The target is shikimate kinase from Wenzhouxiangella sediminis, an enzyme that phosphorylates shikimate on the route to aromatic amino acids. Its sequence, possibly one domain of the protein, is shown here:
Target: MPERVFLIGPMGSGKTTVGRQLARRLGMDFLDLDLELQARCGVEVAVIFEIEGESGFRQRESALLDELSRRDGLVLATGGGSVLSAENRRMLTERGLVVYLQTSVDQQLKRLERDKQRPLLQAPDRRQRLTELAEQRDPIYLSCADLVVRSSSISPPAMAANVARRIRQHIDGAQVS

The binder is a 63-residue minibinder, and this is the baseline from which the changes begin:
Starting design: MPPFLEEDPERGRVVAVFPREGFDPRTNREYIELYEKYTGLGFELHLMPSDKYYVFKFRRKER

Predicted complex (target, then binder):
Amino acid sequence: MPERVFLIGPMGSGKTTVGRQLARRLGMDFLDLDLELQARCGVEVAVIFEIEGESGFRQRESALLDELSRRDGLVLATGGGSVLSAENRRMLTERGLVVYLQTSVDQQLKRLERDKQRPLLQAPDRRQRLTELAEQRDPIYLSCADLVVRSSSISPPAMAANVARRIRQHIDGAQVS
Amino acid sequence: MPPFLEEDPERGRVVAVFPREGFDPRTNREYIELYEKYTGLGFELHLMPSDKYYVFKFRRKER
């Protein structure tokens, strides 16, 4: 099994829920980069952005990623924008197995619609904005990924089983050489 | 004009991502220049499957 597994993908891809189940299945620890950042700073990510700006947030994000990506036996879910930093991409690709949970715009819309406290769900252009964001970011996620696994509406434990199978297949293929 | 390009050959990371739509590897000058440069330096091309993109990863042969 790999020593470190990193999950990348957009919001609504299931990184946290699938990641927890994957870690349990692999006998590894689980952390979510954004949740850990919030826990260590004592405030939500939005407050970090407000106080320190985007550059301050990115510095904290990269520092924490540097620490956590060196931990063996860890499944780490990253933030949806973590891959935008070249430094973060280097850490992820050099230190572990990167799994991209690829999610369709339709699935993102379904998951976001259940959150009725989001005024953005009322915007007439929300599909177009998610599509544009996916077009901007999909190449970046693909550039980092060792594995691409389509995220679907199946349960998180079933999705985690799928991811675990793909990871084992990847490792067995690499060892045949 | 690739949607994503990262050239860090010292760290062994050279990745270019082009859209499939409107892309021809025989005529796209940006791709041809990358391919010739890195294969001339001993890098090996690896493709990752994708529906909408060509994902070109150049890796050193020895590892």
């Amino acid at each position: 099994m790999p020593e470190r597994v990193f999950l990348i993908g957009p919001m609504g891809s299931g990184k946290t829920t699938v990641g927890r189940q994957l870690a349990r299945r692999l006998g590894m620890d689980f952390l979510d980069l954004d949740l850990e950042l919030q826990a260590r700073c004592g405030v939500e990510v939005a407050v970090i952005f407000e106080i320190e700006g985007e550059s301050g947030f990115r510095q904290r994000e990269s520092a924490l990623l540097d620490e956590l990506s060196r931990r063996d036996g860890l499944v780490l879910a990253t933030g949806g924008g973590s891959v935008l930093s070249a430094e973060n991409r280097r850490m992820l690709t050099e230190r572990g197995l990167v799994v991209y949970l690829q999610t369709s715009v339709d699935q993102q819309l379904k998951r976001l619609e259940r959150d009725k406290q989001r005024p953005l769900l009322q915007a007439p252009d929300r599909r177009q904005r998610l599509t544009e964001l996916a077009e901007q970011r999909d190449p970046i996620y693909l550039s980092c990924a060792d594995l691409v696994v389509r995220s679907s509406s199946i349960s998180p434990p079933a999705m985690a089983a799928n991811v675990a199978r793909r990871i084992r297949q990847h490792i067995d293929g690499a060892q045949v050489s | 004009m690739p949607p994503f390009l990262e050239e860090d050959p010292e760290r062994g990371r050279v990745v270019a991502v082009f859209p499939r739509e409107g892309f021809d590897p025989r005529t796209n000058r940006e791709y041809i220049e990358l391919y010739e440069k890195y294969t001339g330096l001993g890098f090996e091309l690896h493709l990752m499957p994708s529906d909408k993109y060509y994902v070109f990863k150049f890796r050193r042969k020895e590892r």

The binder lays its strands across two helical stretches of the target, one around Arg89 and Arg90, the other from Asp138 to Cys144, and reaches the loop and strand beyond. Binder Phe4 packs against target Arg89, Pro139, Ile140 and Ser143, while Tyr53 covers Asp138, Pro139 and Leu142. Met48 lies on Leu142, Ala145 and Val148. Among the polar contacts, Glu6 forms a salt bridge with Arg89 and Lys57 hydrogen-bonds to the backbone of Ala145. Less comfortably, binder Arg11 and Arg13 sit close to Arg90 and Arg89, like charge near like. The structures and the binding effects described here all come from a prediction model; they are reasonable guesses, and nothing has been measured.

The first step pairs Phe4Ser with Val17Ile. Phe4, on strand 1, fills the patch just described, and Val17, on strand 2, packs on Pro139. The double variant is a poorer predicted binder, so the baseline stands. The model no longer places either new side chain with confidence. Serine is small and polar, and probably cannot replace the phenylalanine ring on this greasy surface.

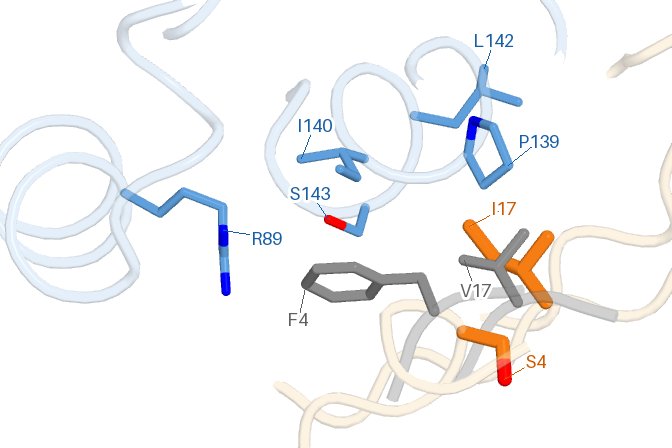
Phe4Ser and Val17Ile near target Arg89, Pro139, Ile140, Leu142 and Ser143, with the old side chains in gray, the new ones in orange and the target's residues in blue. In every panel, a dashed line is a polar contact in that particular model; the text counts only contacts that most of the models share.

Next come Phe4Asn and Val55Ala. Val55, on strand 4, rests on target Leu142. Predicted affinity decreases by a large margin, and the baseline is kept. Neither replacement gets a reliable position. Both changes remove nonpolar bulk, which likely leaves the hydrophobic patch poorly covered.

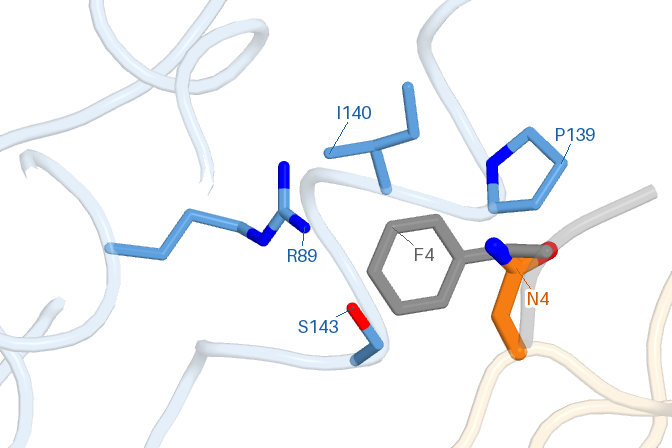
Phe4Asn near target Arg89, Pro139, Ile140 and Ser143.

The third step tries Phe4Tyr, which keeps the ring and adds a hydroxyl, along with Lys57Tyr. Lys57, on strand 4, packs on Ser143 and hydrogen-bonds to the backbone of Ala145. This is a far poorer predicted binder and is dropped. The new contacts cannot be read with confidence; one plausible cost is the loss of the lysine's charged, flexible chain and its hydrogen bond.

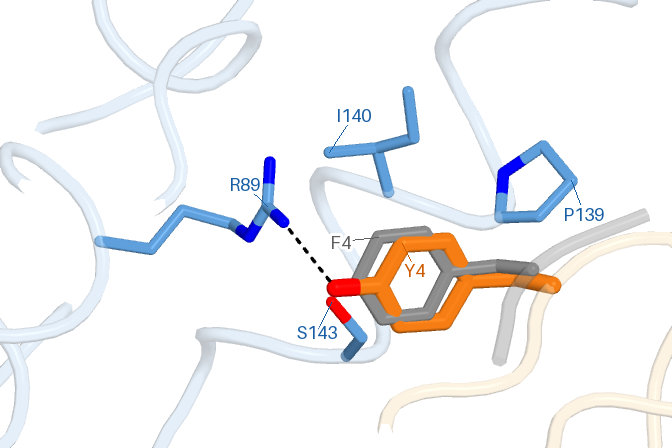
Phe4Tyr near target Arg89, Pro139, Ile140 and Ser143.

Pro3Ile and Phe4Gly follow, neighbors on strand 1. Pro3 packs on target Pro139, beside the Phe4 patch. With both changed, predicted affinity falls steeply, and the baseline is unchanged. The model gives no dependable placement for either residue. Glycine has no side chain at all, so the phenylalanine's contacts have nothing to replace them.

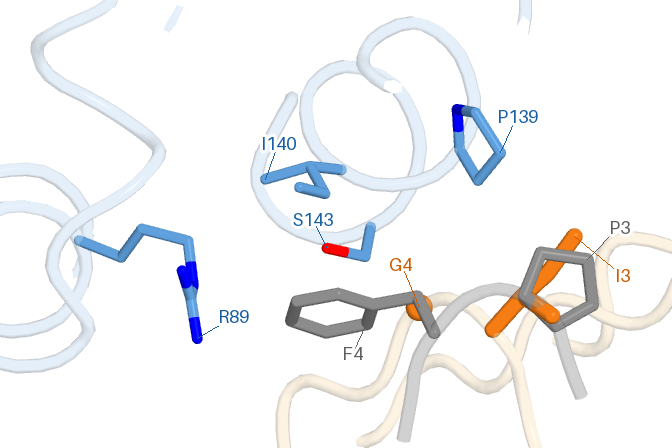
Pro3Ile and Phe4Gly near target Arg89, Pro139, Ile140 and Ser143.

A broader step combines Phe4Tyr, Glu6Arg, Met48Leu and Tyr53Glu. It touches the Phe4 patch, the Glu6 salt bridge to Arg89, the Met48 contacts with Leu142, Ala145 and Val148, and the Tyr53 contacts with Asp138, Pro139 and Leu142. The result is a much poorer predicted binder, and none of it is carried forward. The interface is not confidently modelled. Glu6Arg likely hurts by setting a positive charge toward Arg89 where a negative one had been.

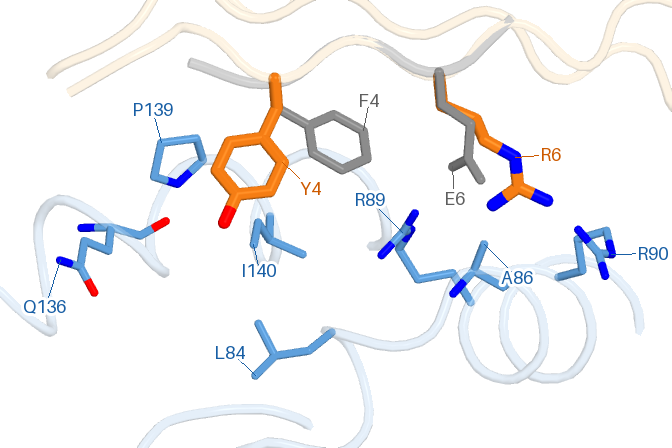
Phe4Tyr and Glu6Arg, laid onto the earlier design's pose, near target Arg89, Arg90, Pro139 and Ile140.

Phe4Leu and Val15Leu keep both positions hydrophobic. Val15, on strand 2, packs on Ser143, which Phe4 also touches. Even so, predicted affinity drops sharply and the baseline remains. No trustworthy contacts emerge for the leucines. Leucine lacks phenylalanine's flat ring, and that may matter here, though the pair does not separate the two positions.

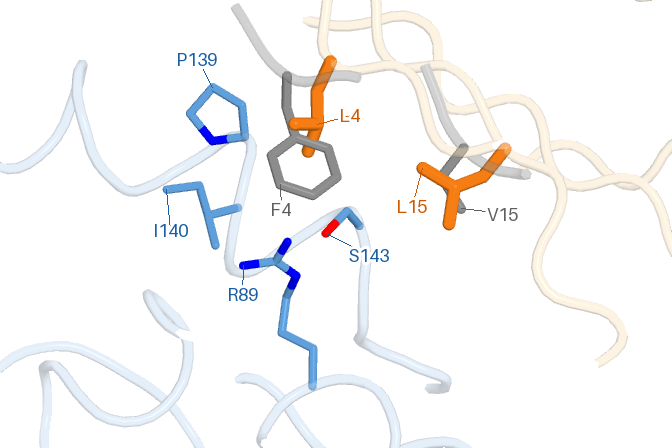
Phe4Leu and Val15Leu near target Arg89, Pro139, Ile140 and Ser143.

Four changes arrive together in the next step: Glu6Asp, Asp8Glu, Arg11Tyr and Ile32Val. Glu6 holds its salt bridge with Arg89, Asp8 only grazes Arg90, Arg11 packs on Arg90 despite the like charge, and Ile32, in the helix, has no steady target contact. The set is a better predicted binder and becomes the baseline. Asp6 keeps the salt bridge, Glu8 now brushes Ala86 as well as Arg90, and Tyr11 still packs on Arg90. Removing a positive charge beside Arg90 may help, but the four cannot be credited separately.

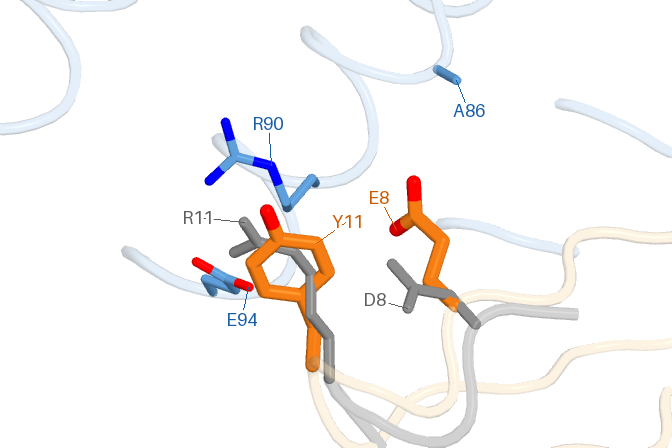
Asp8Glu and Arg11Tyr near target Ala86, Arg90 and Glu94.

Arg13Lys, Ser50Pro, Tyr53Gln and Lys57Arg are tried on this new baseline. Here Arg13 packs on Thr93 and hydrogen-bonds to the backbone of Ser143, Ser50 grazes Leu142, Tyr53 packs on Pro139 and Leu142, and Lys57 holds the Ala145 backbone. Predicted affinity collapses, and all four are discarded. The new side chains are not placed reliably. Glutamine is polar and has no ring, so it is likely a weak substitute for tyrosine against proline and leucine.

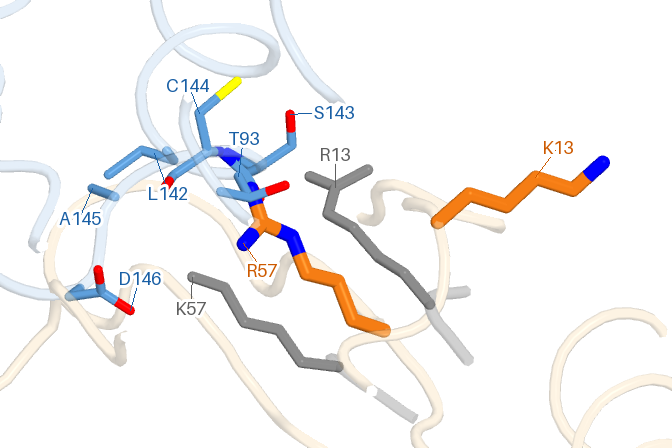
Arg13Lys and Lys57Arg, laid onto the earlier design's pose, near target Thr93, Ser143 and Ala145.

The following step joins Glu8Asp, Arg13Val, Lys57Pro and Arg59Lys. Besides the contacts of Arg13 and Lys57, it alters Glu8, which lightly touches Ala86 and Arg90, and Arg59, which forms a salt bridge with Asp146. This combination is a far poorer predicted binder, and the baseline holds. Its contacts are not resolved. Valine and proline cannot make the side-chain hydrogen bonds that Arg13 and Lys57 supplied, a likely part of the loss.

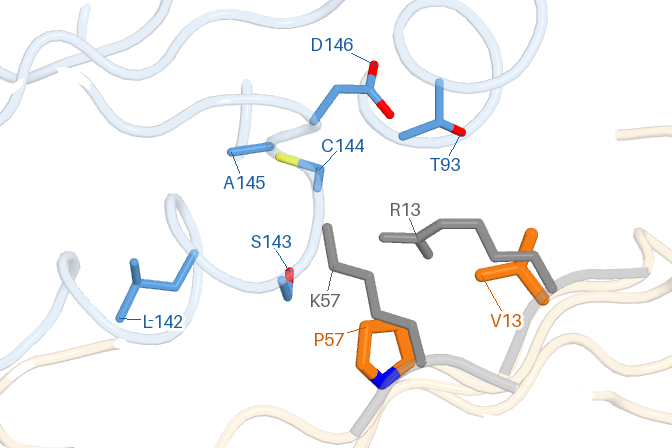
Arg13Val and Lys57Pro near target Thr93, Ser143 and Ala145.

Arg13Ser and Val15Leu alter two strand 2 residues that both meet Ser143, Arg13 through its backbone and Val15 by packing. Predicted affinity decreases greatly, and neither change is kept. Where the new side chains settle is unclear. Serine can hydrogen-bond but is much shorter than arginine, so it probably cannot reach as far.

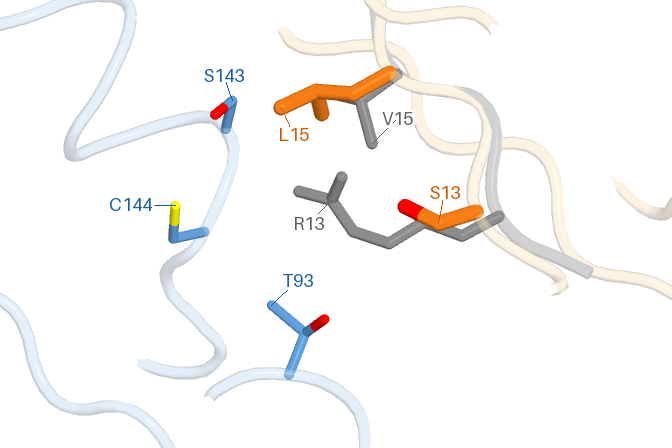
Arg13Ser and Val15Leu, laid onto the earlier design's pose, near target Thr93, Ser143 and Cys144.

Tyr11Arg puts back the starting residue in the loop, where tyrosine packs on Arg90, and Arg63Lys alters a chain end with no steady target contact. Together they make a better predicted binder, and both enter the baseline. Arg11 again lies close to the like-charged Arg90, but it also forms a salt bridge with Glu94, which may offset the repulsion.

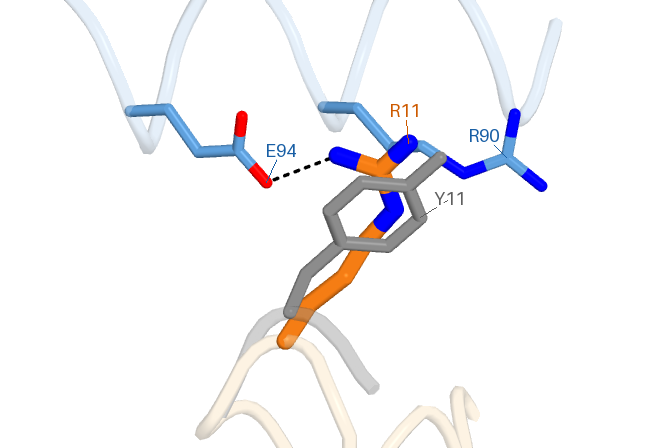
Tyr11Arg near target Arg90 and Glu94.

The next pair is Val17Thr and Tyr53Trp. Val17 packs on Pro139 and Ser143, Tyr53 on Asp138, Pro139 and Leu142. The variant is a poorer predicted binder, and the baseline stays put. Trp53 keeps Pro139 and Leu142 and gains a hydrogen bond to Asp138, while Thr17 retains only Pro139. Threonine's added polarity may suit this spot less well than valine, though tryptophan's extra bulk could also contribute.

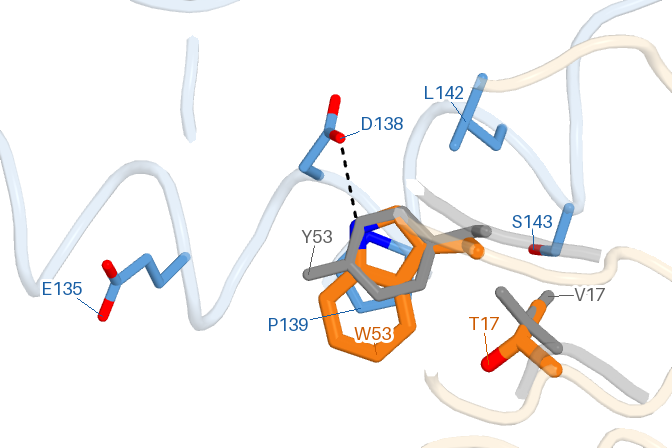
Val17Thr and Tyr53Trp near target Asp138, Pro139, Leu142 and Ser143.

Arg13Thr and Val15Asn return to strand 2, where Arg13 bonds to the Ser143 backbone and Val15 packs on Ser143. Predicted affinity decreases by a wide margin, and both are rejected. Asn15 still packs on Ser143 and even gains a hydrogen bond to its backbone, but Thr13 has no steady target contact. The shorter side chain's lost reach is the likelier problem.

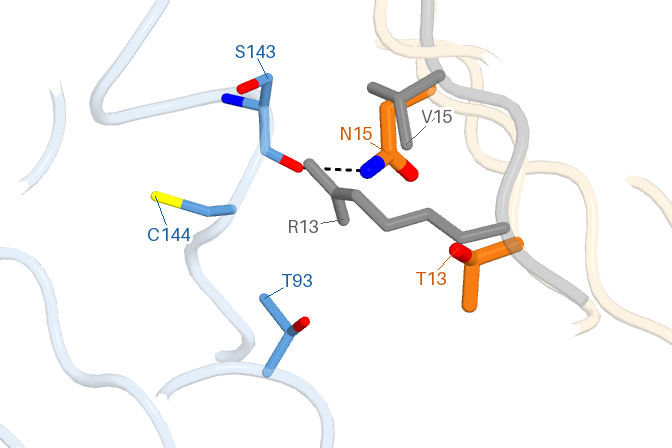
Arg13Thr and Val15Asn near target Thr93, Ser143 and Cys144.

Pro3Ser is combined with Arg11Tyr. In the current baseline Pro3 has no steady target contact, while Arg11 packs on Arg90 and bridges to Glu94. The pair is a better predicted binder and is carried forward. Ser3 now packs on Pro139 and Tyr11 on Arg90; the Glu94 salt bridge is gone, as is Tyr53's contact with Asp138. The Ser3 contact may help, but the contacts do not settle which change matters.

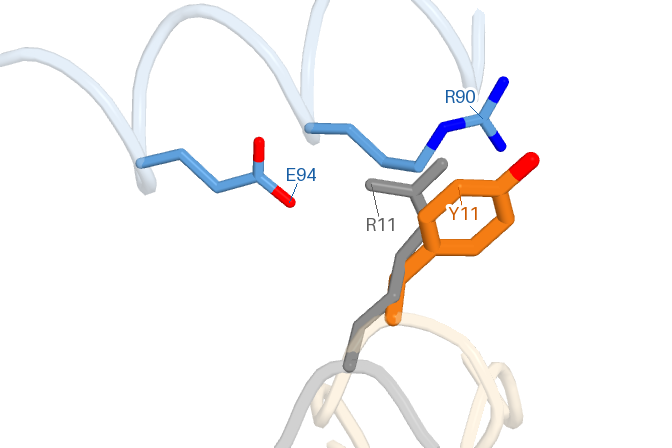
Arg11Tyr near target Arg90 and Glu94.

Phe4Tyr, Arg13Tyr, Tyr53Phe and Val55Ile then alter four contact residues: the Phe4 patch, Arg13's hydrogen bonds to Ser143, Tyr53's packing on Pro139 and Leu142, and Val55's on Leu142. This is a far poorer predicted binder, leaving the baseline as it was. No reliable interface is modelled. Replacing Arg13 with an uncharged ring probably sacrifices its polar contacts, but four changes at once blur the cause.

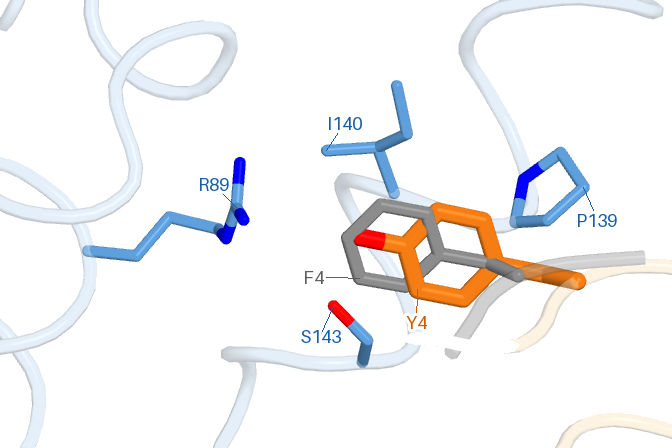
Phe4Tyr near target Arg89, Pro139, Ile140 and Ser143.

Glu7Arg and Pro49Glu sit on strands 1 and 3, and neither original residue has a steady target contact. Predicted affinity increases, and both join the baseline. The new residues do not touch the target either. Nearby, Ser50 now packs on Leu142 while Met48 loses Ala145, a mixed exchange that does not explain the gain.

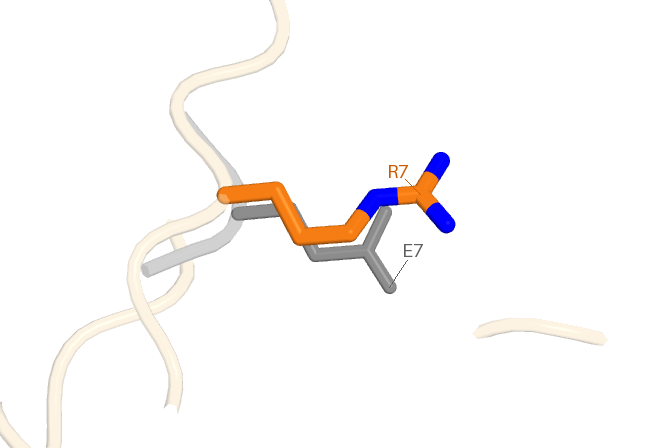
Glu7Arg, with no target residue close enough to be drawn.

Tyr11Asn and Lys57His test the Arg90 contact and the hydrogen bond to the Ala145 backbone. The outcome is a much poorer predicted binder, and neither is retained. Asn11 only skims Arg90 and Glu94, and His57 merely brushes Ser143. Histidine is shorter than lysine, which probably costs it the Ala145 bond.

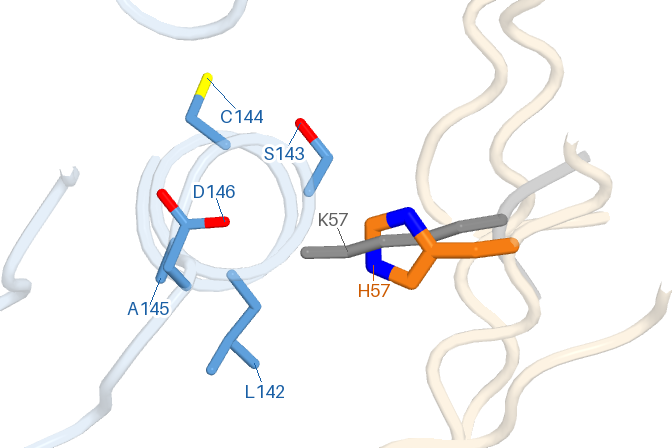
Lys57His near target Leu142, Ser143, Ala145 and Asp146.

Tyr11Gln and Tyr53Val each remove an aromatic ring, one from Arg90 and the other from Asp138, Pro139 and Leu142. Predicted affinity falls heavily, and the baseline survives. The replacements have no settled placement. Valine is hydrophobic but much smaller than tyrosine, so it likely covers less of this surface.

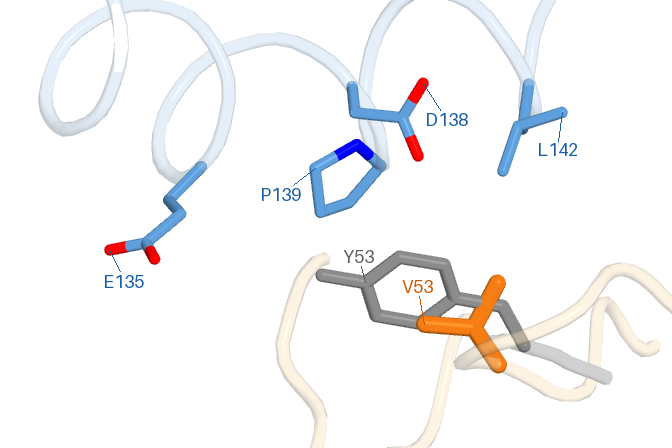
Tyr53Val near target Asp138, Pro139 and Leu142.

Glu8Pro and Met48Glu come next. Glu8 now forms a salt bridge with Arg90, and Met48 packs on Leu142 and Val148. The variant is a far poorer predicted binder and goes no further. Pro8 has no steady contact, and Glu48 just grazes Ala145. A charged side chain is a poor match for leucine and valine, and the Arg90 salt bridge is lost too.

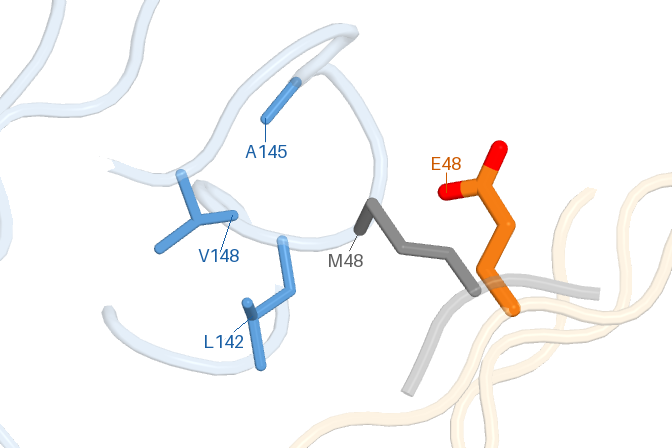
Met48Glu near target Leu142, Ala145 and Val148.

The best design is therefore the baseline set by Glu7Arg and Pro49Glu, which also carries Pro3Ser, Glu6Asp, Asp8Glu, Arg11Tyr, Ile32Val and Arg63Lys. It is a far better predicted binder than the start.
Final design: MPSFLDREPEYGRVVAVFPREGFDPRTNREYVELYEKYTGLGFELHLMESDKYYVFKFRRKEK

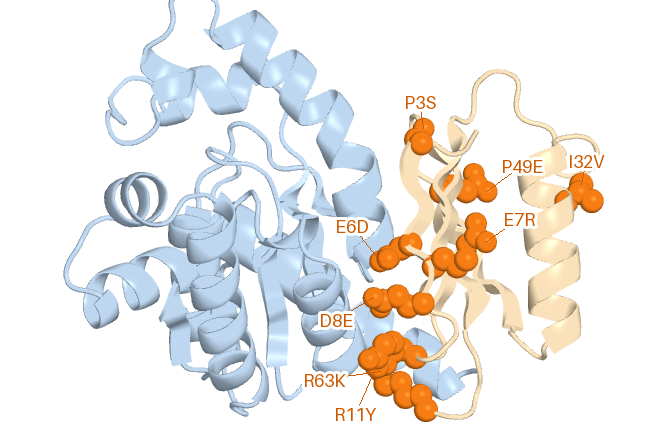
The whole final complex, with the target in pale blue, the binder in pale orange and the side chains that differ from the start as orange spheres.

For this target, the predictions favor a hydrophobic core with charges placed around it. Position 4 favors phenylalanine over Pro139 and Ile140; serine, asparagine, glycine, leucine and tyrosine all appear only in losing combinations. Position 53 favors tyrosine, and valines at 15, 17 and 55 and methionine at 48 complete the nonpolar surface. Toward Arg89 and Arg90, acidic residues at 6 and 8 are favored, and arginine at 6 or proline at 8 is best avoided. Asp51, never varied, forms a salt bridge with Arg150. Position 13 favors arginine despite nearby Arg89, and position 57 favors lysine, each hydrogen-bonding to target backbone; every substitute tried at either belongs to a losing set. Position 11 is less settled: tyrosine and arginine both occur in improved designs, while asparagine and glutamine occur only in poorer ones. Since every step combines changes, these are preferences at each position, not isolated effects, and the gain with Glu7Arg and Pro49Glu shows that predicted improvement can come without a new direct contact from the changed residues.